# A helical minibinder against a RelE/ParE family toxin

The starting design is a 63-residue minibinder with three helices and an acidic N-terminal loop. Its long first helix lies across the target, a RelE/ParE family toxin from a type II toxin-antitoxin system. All structures and binding effects described here are computed predictions, and none has been measured.

Target sequence: MPRHKDVVFVGSALRDLRAFPEDARRAAGFQLDLLQQGEQPYDCRSVKTIGPGVFEIRIHEDSGAFRVFYVVRRPAVIYVLHAVRKTTRKTEARDIELARARYQEAGSRHD

Starting binder sequence: SDDEDENSPEYKKRYAEFKKKEKEYYAEMAKLILSGKLDIKEFREWFPKDDSEAQALLKKAKQ

Modelled complex:
Amino acid sequence: MPRHKDVVFVGSALRDLRAFPEDARRAAGFQLDLLQQGEQPYDCRSVKTIGPGVFEIRIHEDSGAFRVFYVVRRPAVIYVLHAVRKTTRKTEARDIELARARYQEAGSRHD
Amino acid sequence: SDDEDENSPEYKKRYAEFKKKEKEYYAEMAKLILSGKLDIKEFREWFPKDDSEAQALLKKAKQ
């Protein structure tokens, strides 16, 4: 039986996720649970500019557009690097830089 | 682009299917909590105190 993966929120990622409107927050929670089960999120894309194995969950609700950046590390830990409400269609440089800093922080942990 | 994909009939159908599964997921989680088969602590991050719908599900599960 595969293990259920743990979720670790880096920096302020949990606070930022909790600040999402309810509809976006529930969509994020379900997709992160899919990851914990070893399934694929409904709508995710690779974000190689942050680092190898980094993906973004893409969330589009009536309340707006949102992104949740994550990486899966061994032994089966999901690091949530950054949760953000999009103000433009492009991922902003500040979000990339923040997620990359947290990616490096997660990589320095015992995984 | 991301917004253009949202207007296609194919995207709207897949989104509707996803939202149905999401609703079923949260309903199933609430049932498991009600029956004592799921540890609420494992799902605290998905049932935050400032989400009134989530807290209503947890309160119902504890009764």

On the binder's first helix, Phe18, Lys21, Glu22, Tyr25 and Tyr26 gather around target Phe30, while Tyr15 and Lys19 reach target Glu61. From the second helix, Trp46 rests against target Phe9, Leu17, Gly29 and Leu32. On the third, Asp51 and Glu53 meet a basic patch formed by target Arg25 and Arg26.

Design 1. Lysine in place of Arg14 and alanine in place of Asp51 leave predicted binding about the same. On the first helix, lysine keeps the arginine's packing and backbone hydrogen bond with target Tyr42. Alanine gives up salt bridges to target Arg25 and Arg26, but also removes a negative charge from beside target Glu22, so loss and relief may cancel. Neither substitution is carried forward.

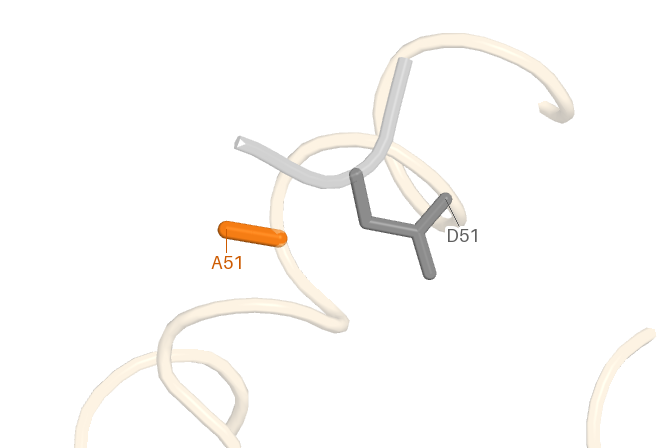
Alanine in place of binder Asp51, with the old side chain gray and the new one orange; target residues, blue in close-ups, are too distant to be drawn here. In every panel, a dashed line is a polar contact in that particular model; only those that persist from model to model count as bonds in the text.

Design 2. Valine in place of Tyr26 and aspartate in place of Glu53 make a poorer predicted binder. The tyrosine hydrogen-bonds to the backbone of target Arg26 and Phe30, and the glutamate forms a salt bridge with that same arginine. Both replacements are shorter and may fail to reach these partners, although the variant cannot be placed reliably enough to tell.

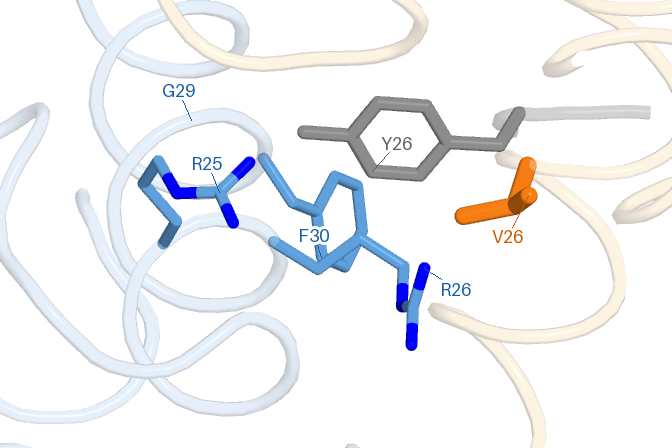
Valine in place of binder Tyr26, with target Arg25, Arg26, Gly29 and Phe30.

Design 3. Threonine in place of Asp3, asparagine in place of both Asp5 and Tyr11, and leucine in place of Lys21 are expected to reduce affinity sharply. Originally, binder Asp3 lies against target Arg89 and binder Lys21 against target Phe30, while the other two only graze the surface. Removing two acids near target arginines could weaken attraction, but the new pose is uncertain and the old contacts do not explain so large a loss.

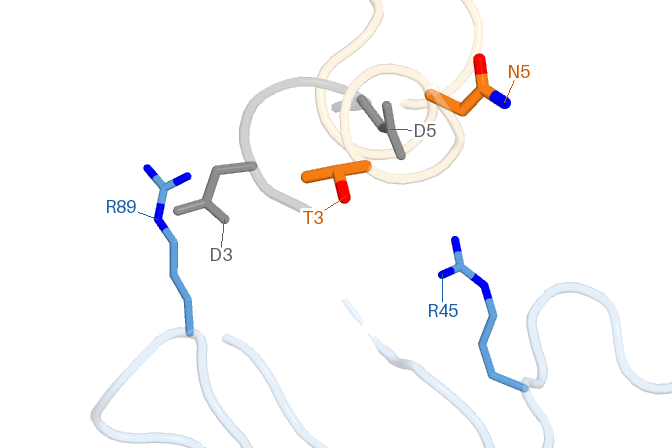
Threonine and asparagine in place of binder Asp3 and Asp5, with target Arg45 and Arg89.

Design 4. With methionine in place of Phe18, glutamine in place of Tyr26, lysine in place of Phe43 and aspartate in place of Pro48, the design is inferior by the score. It loses two aromatic rings beside target Phe30, a marginal contact with target Asp33 and the proline that rests on target Arg25. No dependable pose emerges. Weaker aromatic packing is a plausible cause, but no single substitution can be blamed.

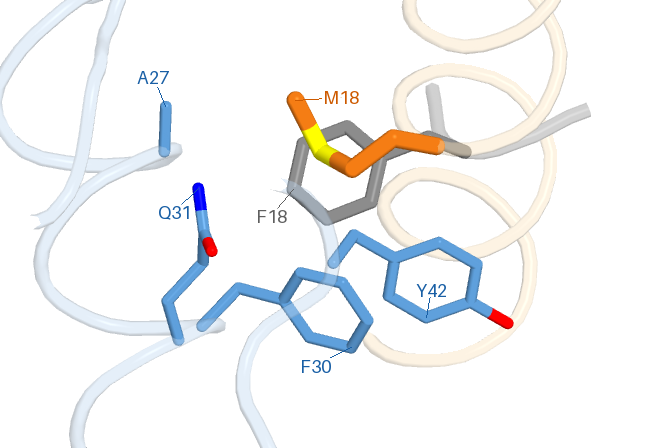
Methionine in place of binder Phe18, with target Ala27, Phe30, Gln31 and Tyr42.

Design 5. Arginine in place of Asp2 and leucine in place of Tyr25 are expected to hurt binding greatly. The aspartate sits at the fringe of target Arg58 and Arg89, where another positive charge could be repelled. The tyrosine lies against target Phe30 and Asp33 and hydrogen-bonds to the latter, and leucine offers neither its flat ring nor its hydroxyl. Either change could matter, since the new arrangement is unresolved.

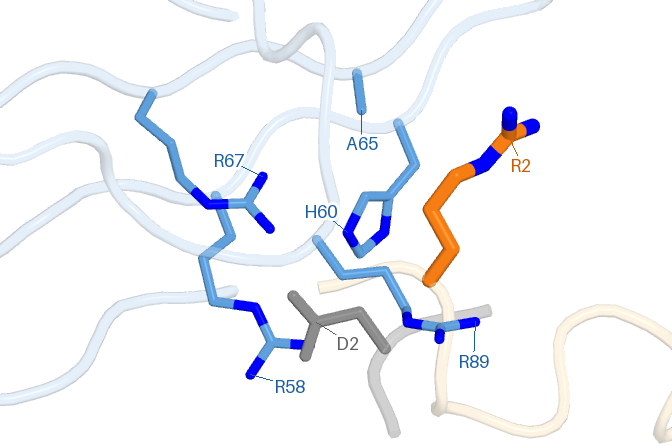
Arginine in place of binder Asp2, with target Arg58, His60, Arg67 and Arg89.

Design 6. Phenylalanine in place of Tyr25 and asparagine in place of Asp50 make little difference to predicted affinity. The ring still meets target Phe30 and Asp33 without the hydrogen bond, which suggests that packing matters more here than the hydroxyl. In the binder's later loop, position 50 loses a faint contact with target Arg25, while binder Glu53 gains a salt bridge to that arginine. The starting design remains the best design so far.

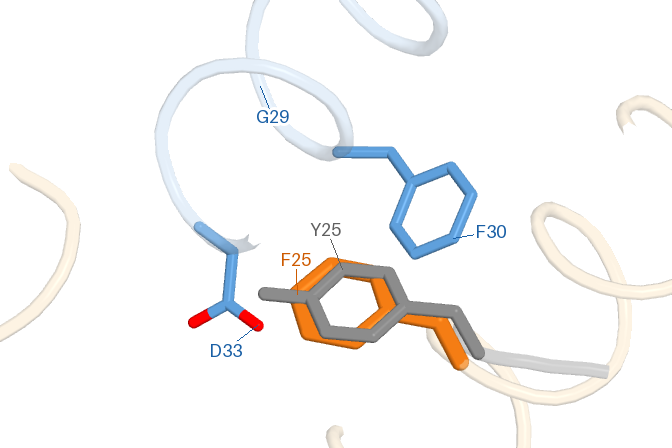
Phenylalanine in place of binder Tyr25, with target Gly29, Phe30 and Asp33.

Design 7. Alanine in place of Ser1, with lysine in place of each of Glu4, Glu6 and Asp50, gives a poorer predicted binder. Binder Glu6 loses its hydrogen bond and packing with target His60, and the lysine replacing it sits near the like charge of target Arg58. The other positions lose light contacts with target Arg89 and Arg25. Turning three acids into bases probably suits these arginine-rich surroundings badly.

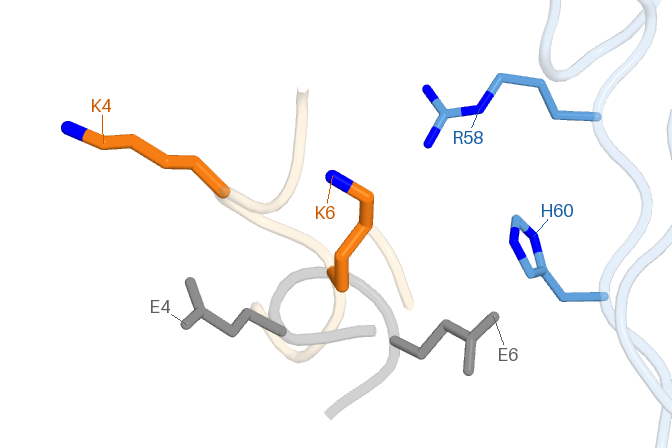
Lysines in place of binder Glu6 and Glu4, with target Arg58 and His60.

Design 8. Asparagine in place of Asp2 and valine in place of Phe18 leave expected affinity essentially unchanged. The asparagine stays peripheral, brushing target Arg45 and Arg58. Valine keeps the contact with target Tyr42 but no longer reaches target Phe30 or Gln31, and binder Tyr15 gains packing against target Glu61. A smaller hydrophobic side chain thus seems tolerable at binder position 18, though the pair is not adopted.

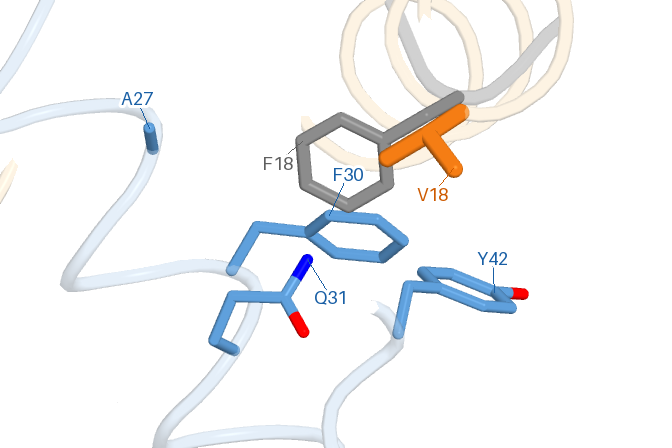
Valine in place of binder Phe18, with target Ala27, Phe30, Gln31 and Tyr42.

Design 9. Phenylalanine in place of Glu22 and glutamate in place of Asp50 produce a design far inferior by the score. Binder Glu22 fits against target Arg26, Ala27 and Phe30, whereas binder Asp50 hardly reaches target Arg25. Phenylalanine removes a negative charge near target Glu61, but its rigid ring may be too bulky for this spot. Without a trustworthy pose, crowding remains an inference.

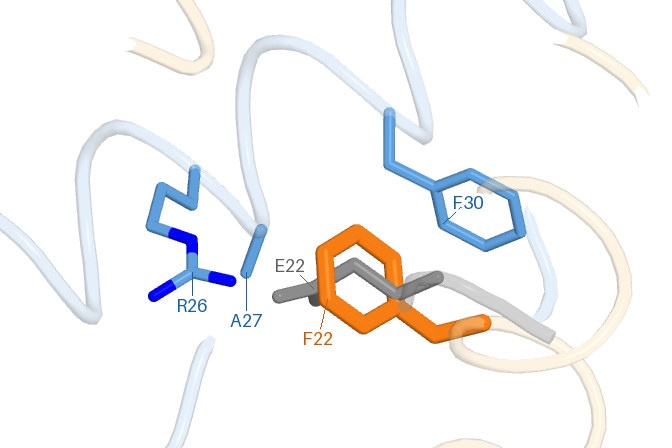
Phenylalanine in place of binder Glu22, with target Arg26, Ala27 and Phe30.

Design 10. Aspartate in place of both Arg14 and Glu22, arginine in place of Tyr26 and histidine in place of Glu45 are expected to reduce affinity severely. The original residues touch target Tyr42, the surface from target Arg26 to Phe30, and target Leu14 and Arg18. The new arginine could be repelled by target Arg26, and histidine would probably forfeit the salt bridge to target Arg18. The complex is too uncertain to separate these effects.

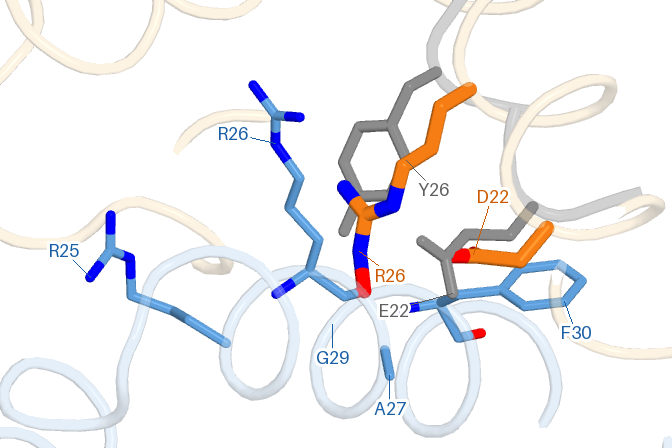
Arginine in place of binder Tyr26 and aspartate in place of binder Glu22, with target Arg25, Arg26, Ala27, Gly29 and Phe30.

Design 11. Aspartate in place of both Glu6 and Pro48, alanine in place of Tyr26 and lysine in place of Glu53 yield a much poorer predicted binder. Alanine cannot supply the tyrosine's hydrogen bonds to the target backbone, and lysine reverses a charge that pairs with target Arg26. Contacts with target His60 and Arg25 may also suffer, though no reliable placement is found. All four designs that replace binder Tyr26 fare worse, but each carries other substitutions too.

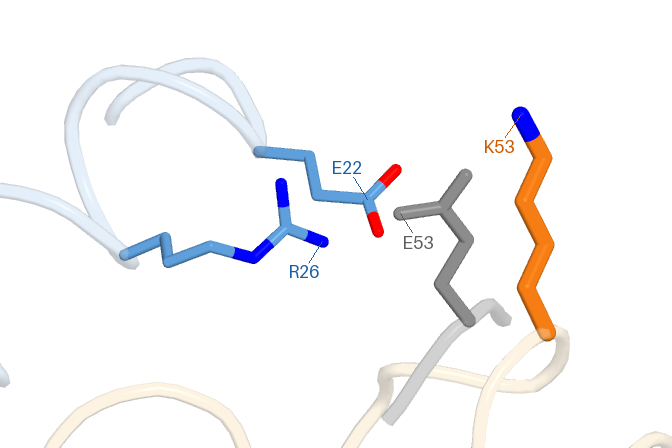
Lysine in place of binder Glu53, with target Glu22 and Arg26.

Design 12. Arginine in place of Phe47 and phenylalanine in place of Pro48 are expected to enhance affinity. At the end of the second helix, Phe47 has no stable target contact, whereas arginine forms a salt bridge with target Asp33 and a backbone hydrogen bond with target Arg25. In the adjoining loop, Phe48 trades the proline's contact with target Arg25 for packing against target Arg26 and a backbone hydrogen bond with target Arg18. Binder Lys49 gains a backbone hydrogen bond there too. These gains apparently outweigh a lost salt bridge each for binder Asp51 and Glu53, and the approach of binder Arg44 to target Arg18. Both substitutions are carried forward, sharing the credit, and this becomes the best design so far.

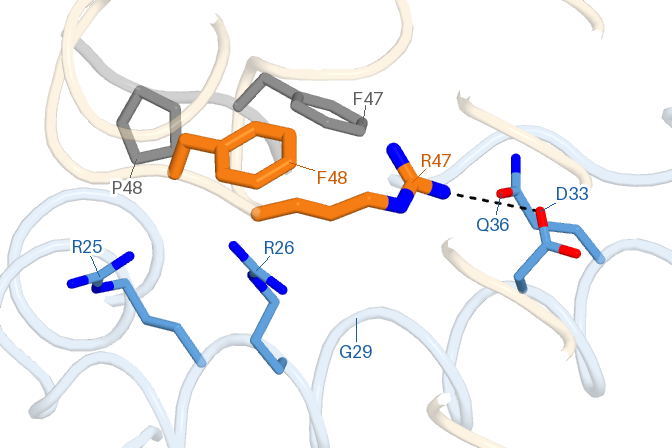
Arginine in place of binder Phe47 and phenylalanine in place of binder Pro48, with target Arg25, Arg26, Gly29, Asp33 and Gln36.

Design 13. Glycine in place of Lys21 and phenylalanine in place of Tyr25 are about level by the score with the best design so far. Glycine gives up the lysine's packing against target Phe30 and Tyr42, keeping only a trace of the former contact. Phenylalanine again preserves the ring contacts with target Phe30 and Asp33 while dropping the hydrogen bond. Both the lysine side chain and the hydroxyl appear dispensable, but this design is set aside.

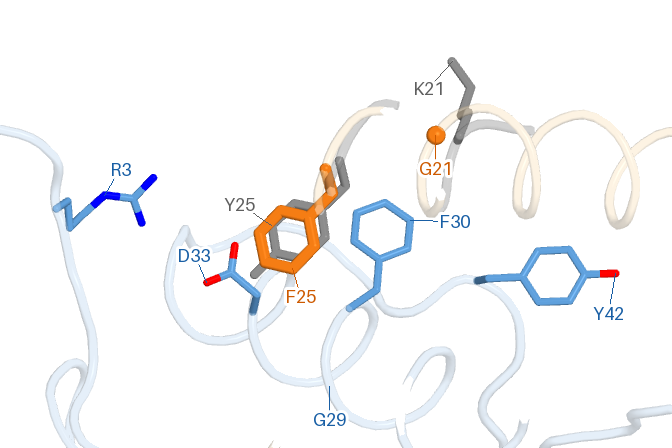
Phenylalanine in place of binder Tyr25 and glycine in place of binder Lys21, with target Phe30, Asp33 and Tyr42.

Design 14. Tyrosine in place of Asp3, histidine in place of Tyr15, threonine in place of Glu22 and lysine in place of Tyr25 are expected to hurt binding badly. They remove an acid beside target Arg89, alter a hydrogen-bond partner of target Glu61 and change two neighbors of target Phe30. The new contacts cannot be assigned with confidence. Loss of the ring at binder position 25 is shared with design 5 and may contribute in both.

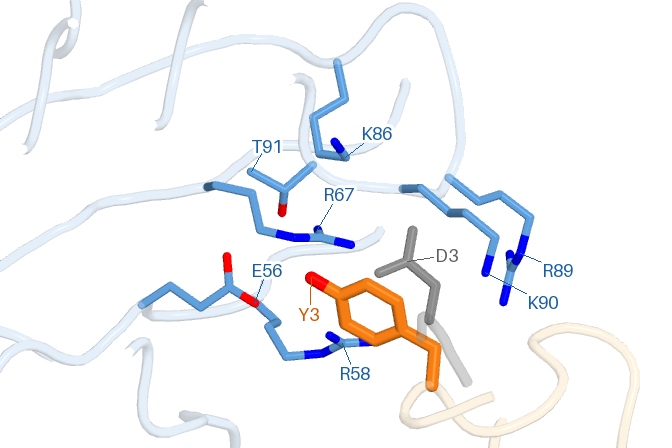
Tyrosine in place of binder Asp3, with target Arg58, Arg67, Lys86 and Arg89.

Design 15. Glutamate in place of Asp3 and asparagine in place of Arg47 have no clear effect on predicted binding. The acid leaves target Arg89 for a glancing contact with target Arg58. Asparagine loses the arginine's salt bridge to target Asp33 and backbone hydrogen bond to target Arg25, and binder Tyr25 loses its hydrogen bond to target Asp33. That so little changes hints that binder Phe48 supplies much of the gain in design 12. Binder Asp3 and Arg47 are retained.

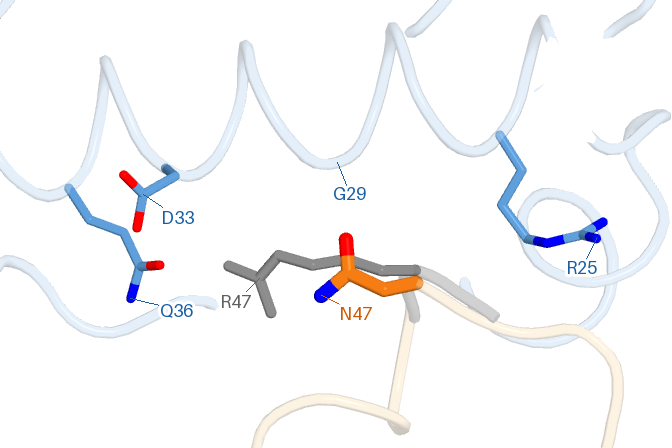
Asparagine in place of binder Arg47, with target Arg25, Gly29, Asp33 and Gln36.

Design 16. Glycine in place of Lys21, lysine in place of Glu22, phenylalanine in place of Tyr25 and leucine in place of Lys49 make a far better predicted binder. Binder Lys22 still lies against target Phe30 and turns a like-charge encounter with target Glu61 into a salt bridge. Binder Gly21 makes only light contact and Phe25 keeps its ring packing, as in the neutral design 13. Leucine gives up the backbone hydrogen bond to target Arg18 and skims target Arg25 and Arg26. The pose also shifts: binder Arg47 settles against target Gly29 and Asp33, while binder Tyr15 and Lys19 release target Glu61. The charge reversal is the likeliest source of the gain, though it is not isolated. All four substitutions are kept.

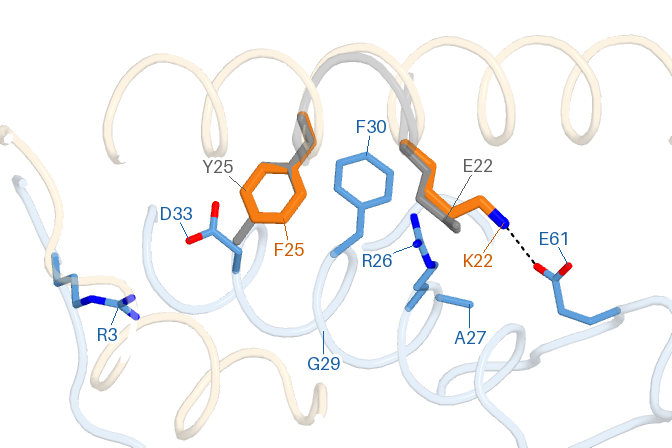
Lysine in place of binder Glu22 and phenylalanine in place of binder Tyr25, with target Arg26, Phe30, Asp33 and Glu61.

Design 16, which includes both substitutions from design 12, is the best overall. It is a far better predicted binder than the starting design, and its interface is modelled with confidence.

Final binder sequence: SDDEDENSPEYKKRYAEFKKGKKEFYAEMAKLILSGKLDIKEFREWRFLDDSEAQALLKKAKQ

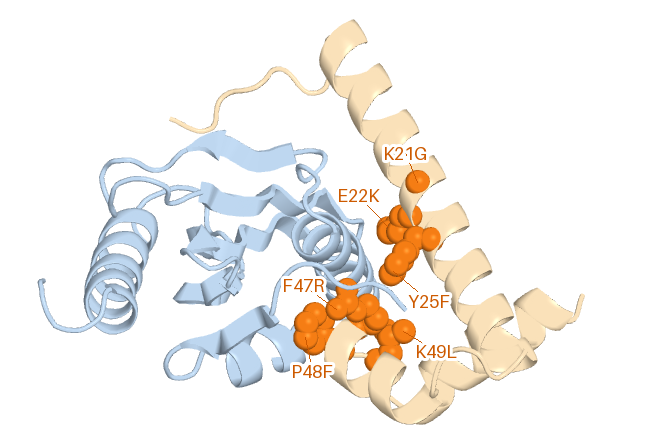
The whole final complex, with the target pale blue, the binder pale orange and the side chains that differ from the start as orange spheres.

The predictions favor a binder that surrounds target Phe30 with nonpolar surface and matches the charges nearby. On the binder's first helix, that means an aromatic ring at position 25, tyrosine at 26 to hydrogen-bond to the target backbone, and lysine at 22 to reach target Glu61. Position 18 accepts phenylalanine or valine, and position 21 can do without a side chain. Phenylalanine is favored at binder position 48, where it finally covers target Phe9, Leu14, Leu17, Gly29 and Leu32, largely the patch first occupied by binder Trp46. Arginine at binder position 47 complements target Asp33 and Gln36, although asparagine is tolerated in the earlier pose.

The predictions also favor keeping the binder's N-terminal loop acidic, with Asp2 pairing with target Arg67 and Lys86 in the final model. They argue against positive charges in that loop, nonaromatic residues at binder positions 25 and 26, aspartate at 48, and phenylalanine, aspartate or threonine at 22. Each of these cautions rests on designs that change several residues at once.